Reviewing a minibinder against a Flavobacterium cytochrome c

This site on a Flavobacterium cytochrome c (mono- and diheme variants; the sequence may cover only one domain) poses a mixed chemical problem. Methionine, valine and aromatic side chains lie close to charges of both signs, so a binder has to cover greasy surface while finding partners for polar groups or leaving them in water. All structures and outcomes here are model predictions, and experiments might show different effects on binding.

Target sequence: MKKLFYLVTILSATGFFLSSFRSVNASAYEEKNSYQDPKNGKIQYERHCMMCHKENGEGVAKSFPPLAKSDFLNADSDRAIRIVIHGLYEPIVVNGKKYENFMVPHKDMSDKDIADVLTYVYDSWGNNKTKITPEMVKKQRVKK

Starting binder, 63 residues: SKEEMEIFSDIMVSILEYLEEQVDKTIKDKKLRKRIKRIIRFIIVQDMDIFNKIFNIIDDLSQ

Co-folded model of the target and the binder:
Amino acid sequence: MKKLFYLVTILSATGFFLSSFRSVNASAYEEKNSYQDPKNGKIQYERHCMMCHKENGEGVAKSFPPLAKSDFLNADSDRAIRIVIHGLYEPIVVNGKKYENFMVPHKDMSDKDIADVLTYVYDSWGNNKTKITPEMVKKQRVKK
Amino acid sequence: SKEEMEIFSDIMVSILEYLEEQVDKTIKDKKLRKRIKRIIRFIIVQDMDIFNKIFNIIDDLSQ
Repeated sequence: MKKLFYLVTILSATGFFLSSFRSVNASAYEEKNSYQDPKNGKIQYERHCMMCHKENGEGVAKSFPPLAKSDFLNADSDRAIRIVIHGLYEPIVVNGKKYENFMVPHKDMSDKDIADVLTYVYDSWGNNKTKITPEMVKKQRVKK
Repeated sequence: SKEEMEIFSDIMVSILEYLEEQVDKTIKDKKLRKRIKRIIRFIIVQDMDIFNKIFNIIDDLSQ
């Protein structure tokens, strides 16, 4: 019991301390982009998703659901967008297996970056090739 | 790097599995067991996200 409590406390303290760090961004000059960028989609996947969902979208058994050939992902693209923005805090079933971990929100990702990463995911690993636009992301971001 | 990120991810998943196993062995109240596991999952996933952001910063500075 004491070792378990100590490990959990150390991990929480480390996470809390690091999460207090803020970067101040200079104003970004961005050109408007109305279409998907497959190269950016892969870059955003590697930056934000790959640690948990792995290089080929296979996830981690029992811990993190697969994105590859995912019945959950392919059934509802609007839901996938909401989960990326707002996170996931309820158990889900993917390809007949239950996953109880949650997914952190990515509210700081731009509409374009979310559109590009999800289009990359849908275009990868035998998924349904749904195209996600920044407008679709914006629509889901404003839902409460 | 990708290699360091993968090693860290594997370690965190192993810690999660170990802690959940110890909870199952130690705590017999089903409701308390579920509650503690949810806290552990939250902590582990938050730490993975933070370290992922750190790895991204390091990669950006290395470019």

The binder presents two helices. Its M5, F8, M48, N52 and F55 gather around target M51, while its V13, F42 and V45 cover a loop surface formed by target V60, F64 and F102. Salt bridges join binder K2, D10, R41 and D60 to target E46, K54, E100 and R47, respectively. Each mutant is made from the baseline, the best design so far, and compared with it.

Mutant 1. M5K, in helix 1, outperforms the starting design in silico. The methionine rests against target M51; the lysine keeps that contact and adds hydrogen bonds to the backbone of target E46 and R47. Lysine probably suits the position because its hydrocarbon stem can pack while its amino group reaches carbonyl oxygens. K5 enters the baseline.

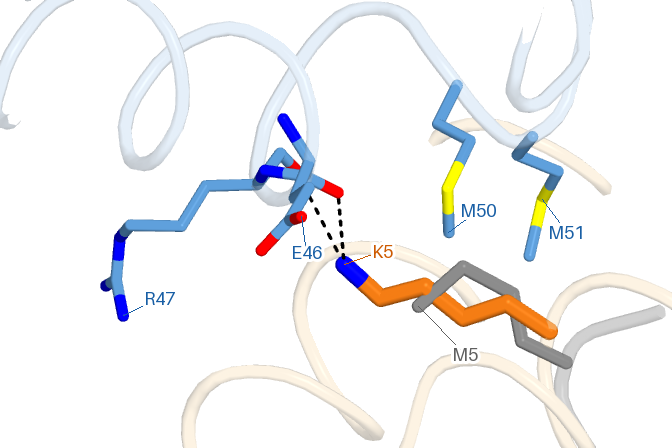
M5K beside target E46, R47, M50 and M51, with the old side chain gray, the new one orange and target residues blue. The close-ups each come from a single predicted structure, whose polar contacts are dashed; the text follows the consensus of the predictions, so the two can differ.

Mutant 2. E6L and L16Q, both in helix 1, bring a predicted gain. Binder E6 sits near the like charge of target E55, whereas L6 lies against target M50 and K54. Binder L16 only grazes target S63 and N101, whereas Q16 forms a hydrogen bond to N101. Binder K2 and K5 also gain packing against target E55 and M50, respectively. Relief of repulsion and the new hydrogen bond are both plausible causes, but their shares cannot be separated. Both substitutions carry forward.

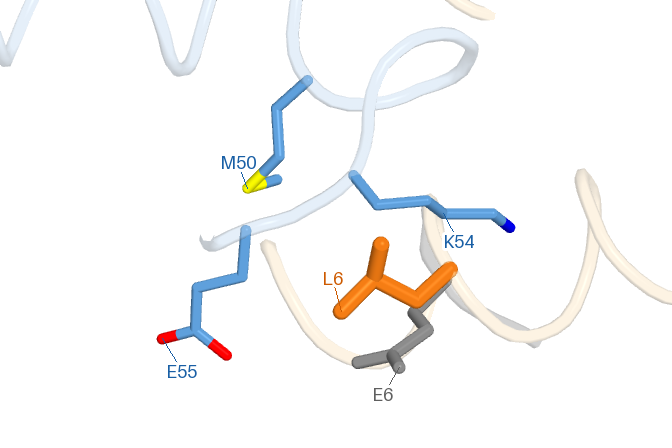
E6L with target M50, K54 and E55.

Mutant 3. V13T, in helix 1, leaves predicted affinity about level. Threonine touches target V60 and F64 as valine does, and binder V45 picks up target N101. The similar branched shape probably lets threonine stand in despite its hydroxyl. The baseline keeps V13.

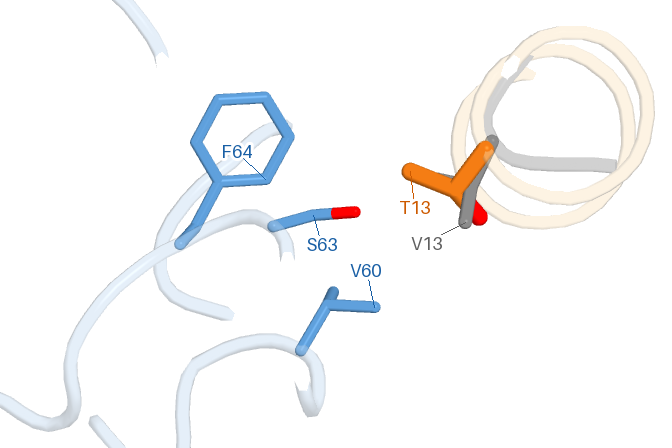
V13T with target V60, S63 and F64.

Mutant 4. With K5E in helix 1 and M48R in helix 2, predicted affinity falls sharply. Binder E5 loses the lysine's backbone hydrogen bonds and scarcely reaches target E46 and M51. Binder R48 keeps the methionine's contact with target F64 but gives up target M51. Binder K2 also loses its salt bridge to target E55, and new loop contacts from binder F42 and V45 do not compensate. A carboxylate cannot donate hydrogen bonds to carbonyls, and arginine brings charge to a nonpolar patch, so either substitution could be costly. Neither is kept.

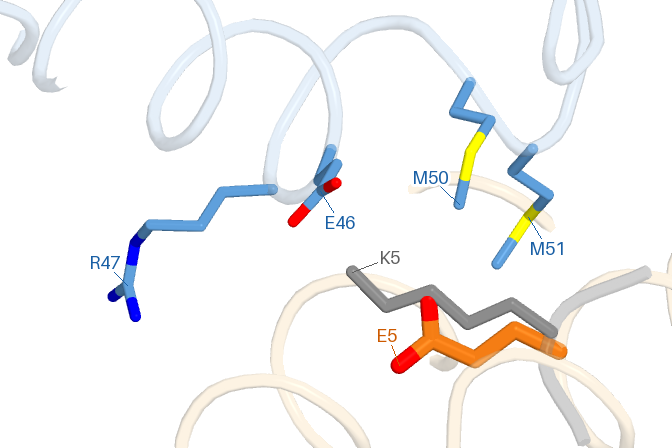
K5E with target E46, R47, M50 and M51.

Mutant 5. Predicted affinity rises with D47I, in helix 2. Neither side chain makes a lasting contact with the target, so the contacts do not explain the gain. Isoleucine may favor the binder's helix or internal packing more than aspartate does, though that is conjecture. I47 joins the baseline.

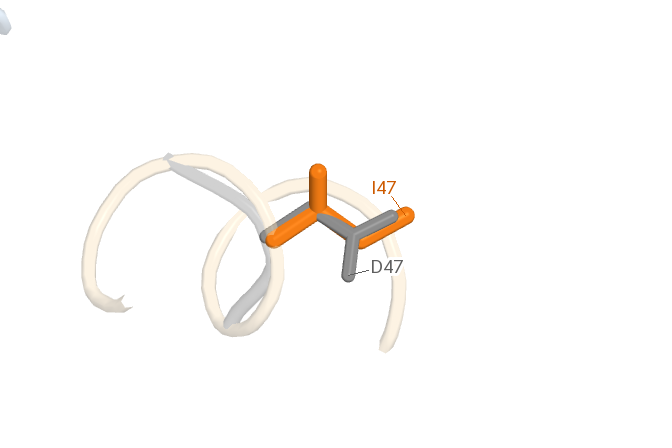
D47I on the binder, with no target residue near enough to draw.

Mutant 6. The helix 2 pair F42V and D60Q underperforms the baseline in silico. Binder V42 still meets target F102, but with a smaller side chain than phenylalanine, and binder Q60 gives up the salt bridge to target R47. Binder V45 gains a contact with target N101. The loss could reflect reduced aromatic packing, the missing charge pair or both. The baseline retains F42 and D60.

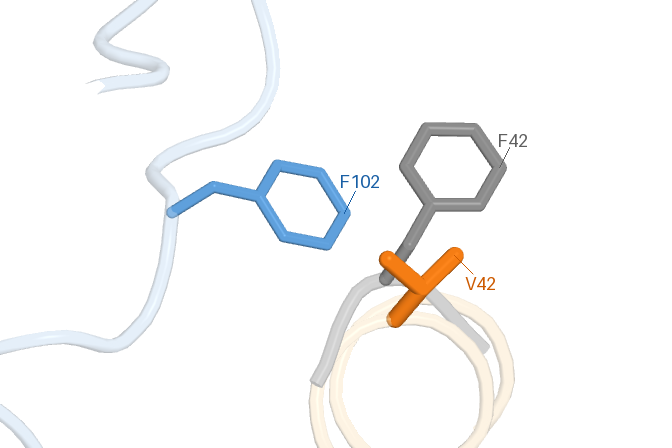
F42V with target F102.

Mutant 7. D49S, in helix 2, produces no clear predicted change. Serine sits against target V104 just as aspartate does, which suggests that this contact has no need of a negative charge. The substitution is not carried forward.

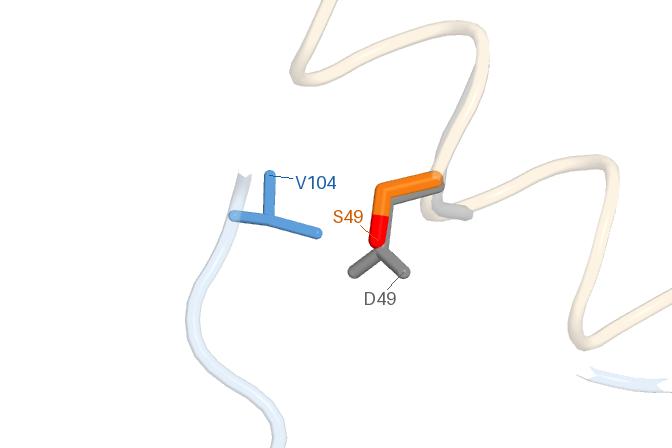
D49S with target V104.

Mutant 8. D49L and N52Y, both in helix 2, cause a large predicted loss. Binder L49 preserves the contact with target V104. Binder Y52 lies against target R47, H48 and M51, but lacks the asparagine's hydrogen bond to the R47 backbone. Meanwhile binder K5 and F55 lose target M51, and binder V45 loses target F102. The bulky ring may displace its neighbors, although a cost from the leucine cannot be excluded. Both are dropped.

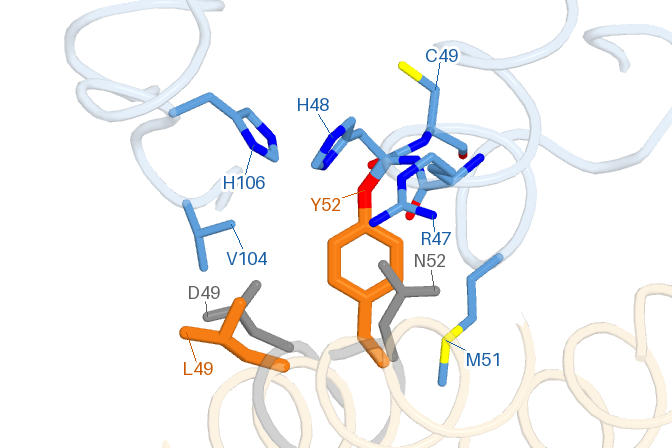
N52Y and D49L with target R47, H48, C49, M51, V104 and H106.

Mutant 9. K31E, in helix 2, roughly matches the baseline in silico. Neither residue engages the target steadily, which is consistent with even a charge reversal being tolerated here. The binder keeps K31.

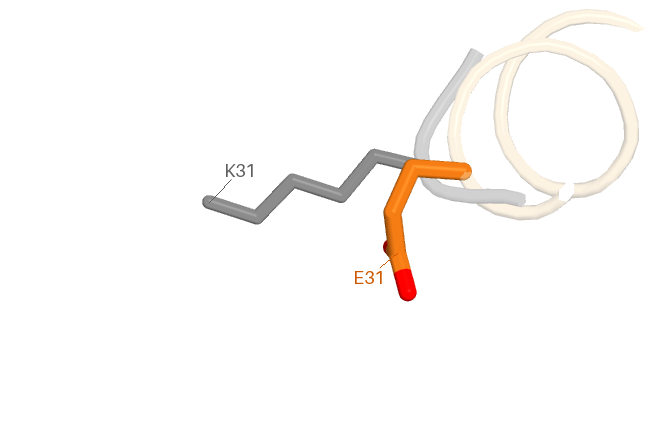
K31E on the binder, with no target residue within drawing range.

Mutant 10. V13T, now on the baseline containing I47, again has little predicted effect. Contact with target V60 and F64 persists, and this time binder R41 gains packing against target N101. Shape again seems sufficient to preserve the fit, and V13 stays.

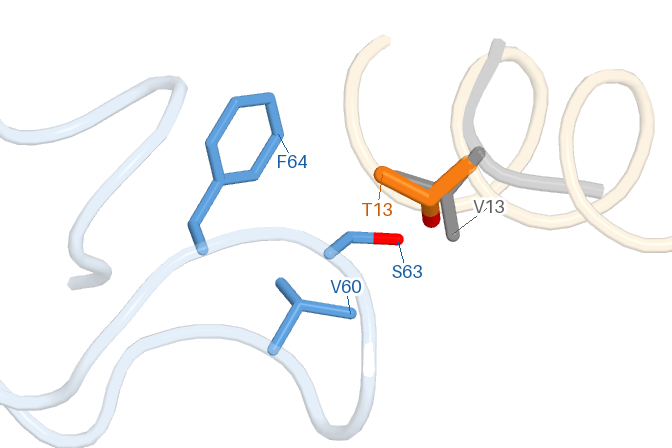
V13T beside target V60, S63 and F64.

Mutant 11. Predicted affinity holds about steady with F51L, in helix 2. The binder's phenylalanine only brushes target M51, while leucine settles against it. At the same time, binder K5, F8 and M48 lose their packing on that methionine, so contact appears to be redistributed without net benefit. The baseline is unchanged.

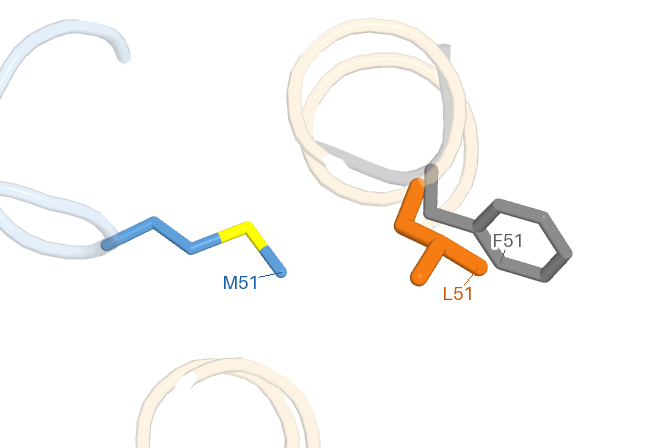
Binder substitution F51L with target M51.

Mutant 12. K28S, in the binder's loop, together with D49S in helix 2, gives neither a clear predicted gain nor a loss. Binder position 28 has no stable target partner before or after, and S49 maintains the contact with target V104. This agrees with the result for D49S alone, and neither substitution is adopted.

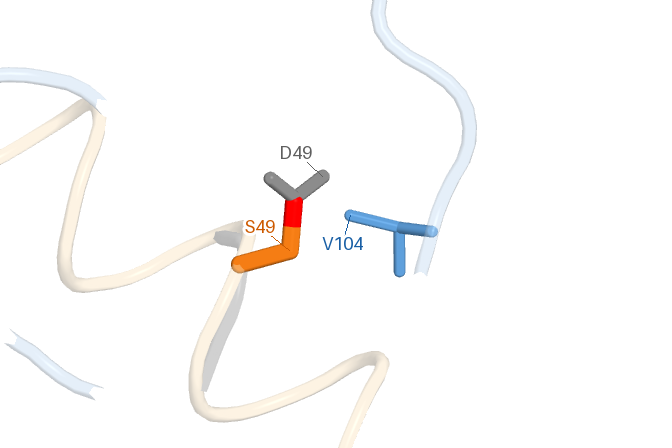
D49S beside target V104.

Mutant 13. T26N, in helix 1, performs much like the baseline in silico. Neither threonine nor asparagine holds a contact with the target, so this polar exchange apparently has little to disturb. Binder T26 remains.

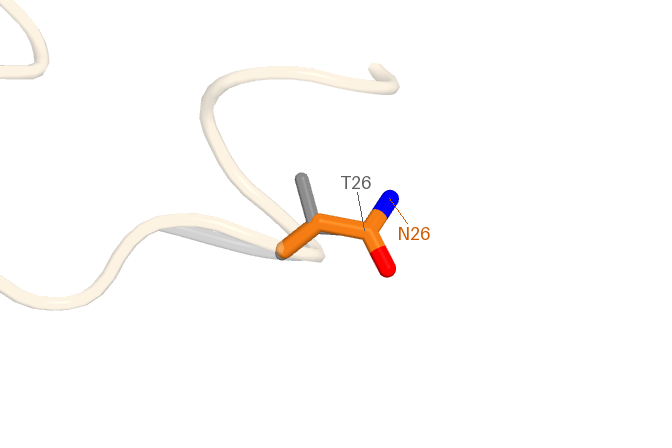
T26N with the old binder laid onto the new pose and no target residue close enough to draw.

Mutant 14. Predicted affinity falls with S9M, in helix 1. The serine forms hydrogen bonds to target K54 and the backbone of target M51. Methionine lies against target M51, K54 and V60 but makes neither bond. Binder L6 also loses target K54 and binder M48 loses target M51, while binder F42 and V45 add loop contacts. Extra nonpolar surface seems a poor exchange for a small, well-placed hydroxyl, and S9 is retained.

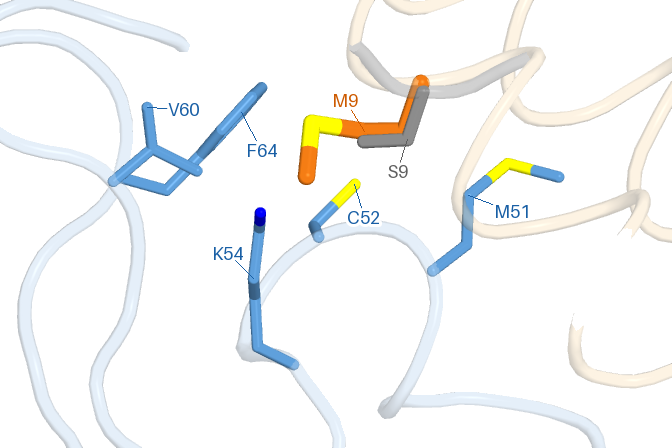
S9M with target M51, C52, K54, V60 and F64.

Mutant 15. M48L, in helix 2, is about neutral in silico. Leucine spans target M51 and F64 as methionine does. Binder F42 and V45 gain target Y89 and V104, respectively, while binder F8 and V13 lose target M51 and V60. A hydrophobic residue of similar size appears able to do the same job, but the baseline keeps M48.

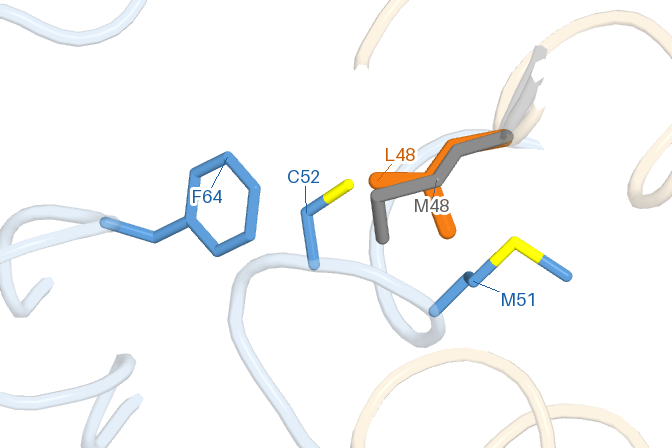
M48L with target M51, C52 and F64.

Mutant 16. F51M, in helix 2, makes little difference to predicted affinity. Old and new side chains both merely skim target M51. Together with the leucine result, this suggests that binder position 51 accepts several sizeable nonpolar residues. F51 stays in place.

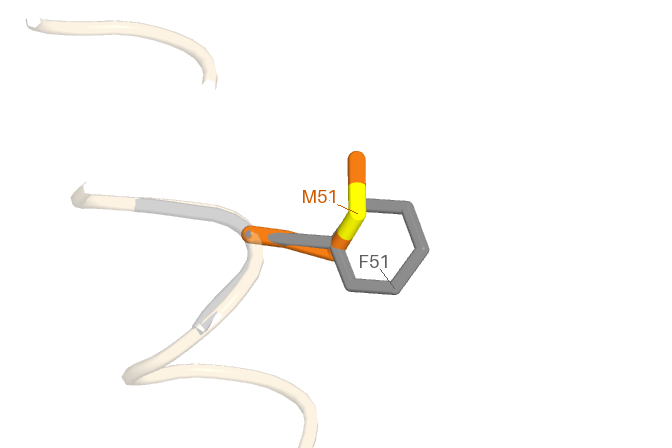
F51M on the binder, with no target residue near enough to be shown.

Mutant 17. D29S, in the binder's loop, comes out about even with the baseline in silico. Neither side chain has a persistent target contact, so the lost charge probably plays little part in recognition. The substitution is set aside.

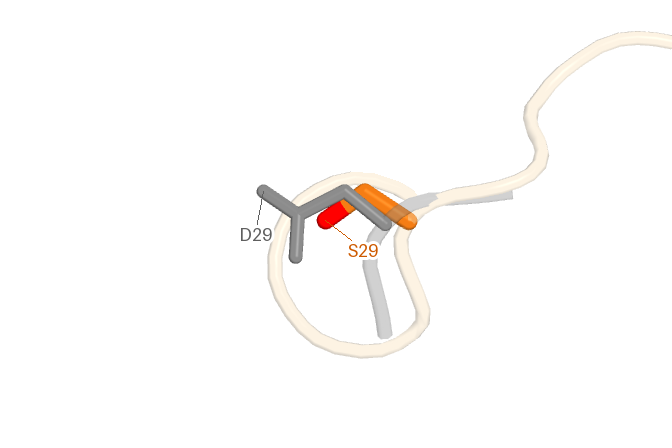
D29S on the binder, with no target residue close enough to appear.

Mutant 18. N52T, in helix 2, gives a predicted loss. Like asparagine, threonine forms a hydrogen bond to the backbone of target R47 and touches target M51, so the contacts alone do not account for the result. Its shorter, branched side chain may give poorer bond geometry or suit the helix less well. The baseline keeps N52.

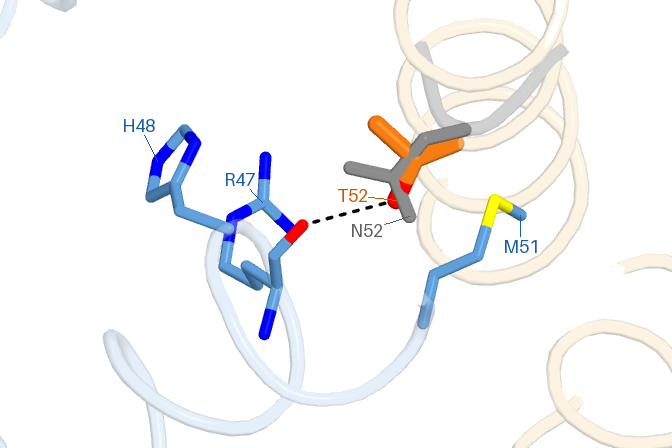
N52T with target R47, H48 and M51.

Mutant 19. Combining V13T in helix 1 with D49S in helix 2 leaves predicted affinity essentially unchanged. Binder T13 still covers target V60 and F64, and binder S49 still meets target V104. Substitutions tolerated separately are also tolerated together here, and neither is taken up.

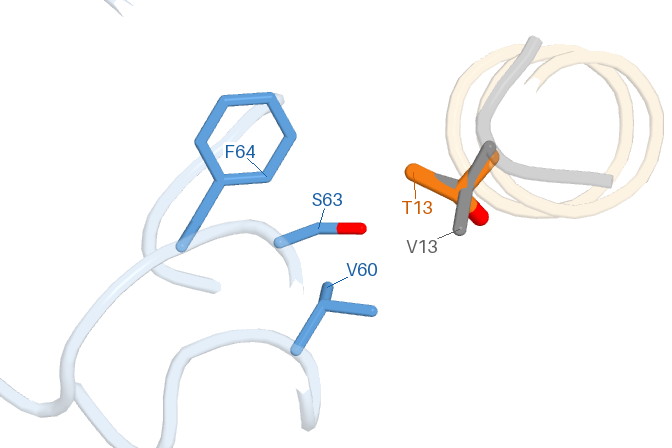
V13T shown with target V60, S63 and F64.

The best design overall is mutant 5, which carries M5K, E6L, L16Q and D47I. It far outperforms the starting binder in silico, and its interface is predicted with confidence.

Final sequence: SKEEKLIFSDIMVSIQEYLEEQVDKTIKDKKLRKRIKRIIRFIIVQIMDIFNKIFNIIDDLSQ

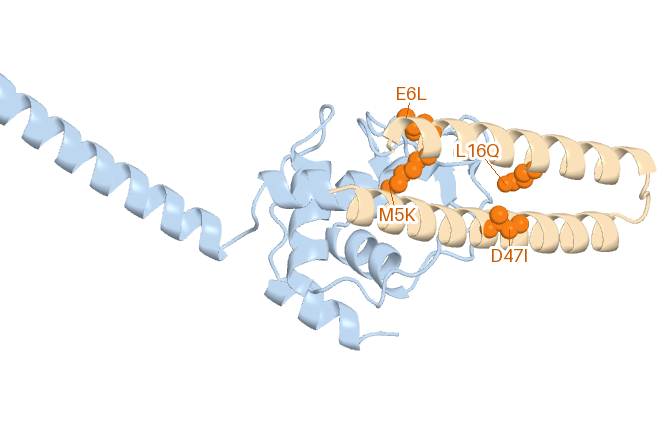
The whole final complex, with the target pale blue, the binder pale orange and side chains that differ from the start as orange spheres.

The predictions favor a binder that surrounds target M51 with nonpolar surface while donating hydrogen bonds to the nearby backbone. On the binder, that means lysine at 5, a small hydroxyl at 9 and asparagine at 52, which in the final model reach the backbone of target E46, M51 and R47, respectively. Binder F8, M48 and F55 supply packing, with leucine an acceptable alternative at 48. Over the target's loops, the favored design places valine at binder position 13, where threonine also serves, along with F42 and V45.

Around this center, the predictions favor binder L6 and Q16 as a pair, and I47 for reasons the interface does not reveal. The best model also retains salt bridges from binder K2, D10, R41 and D60, although none is tested alone. Binder positions 26, 28, 29, 31 and 51 tolerate the substitutions tried, as does 49 with serine, without a predicted gain. The models argue against methionine at binder position 9 and threonine at 52. They also disfavor an acid at 5 combined with arginine at 48, tyrosine at 52 combined with leucine at 49, and shrinking F42 while neutralizing D60.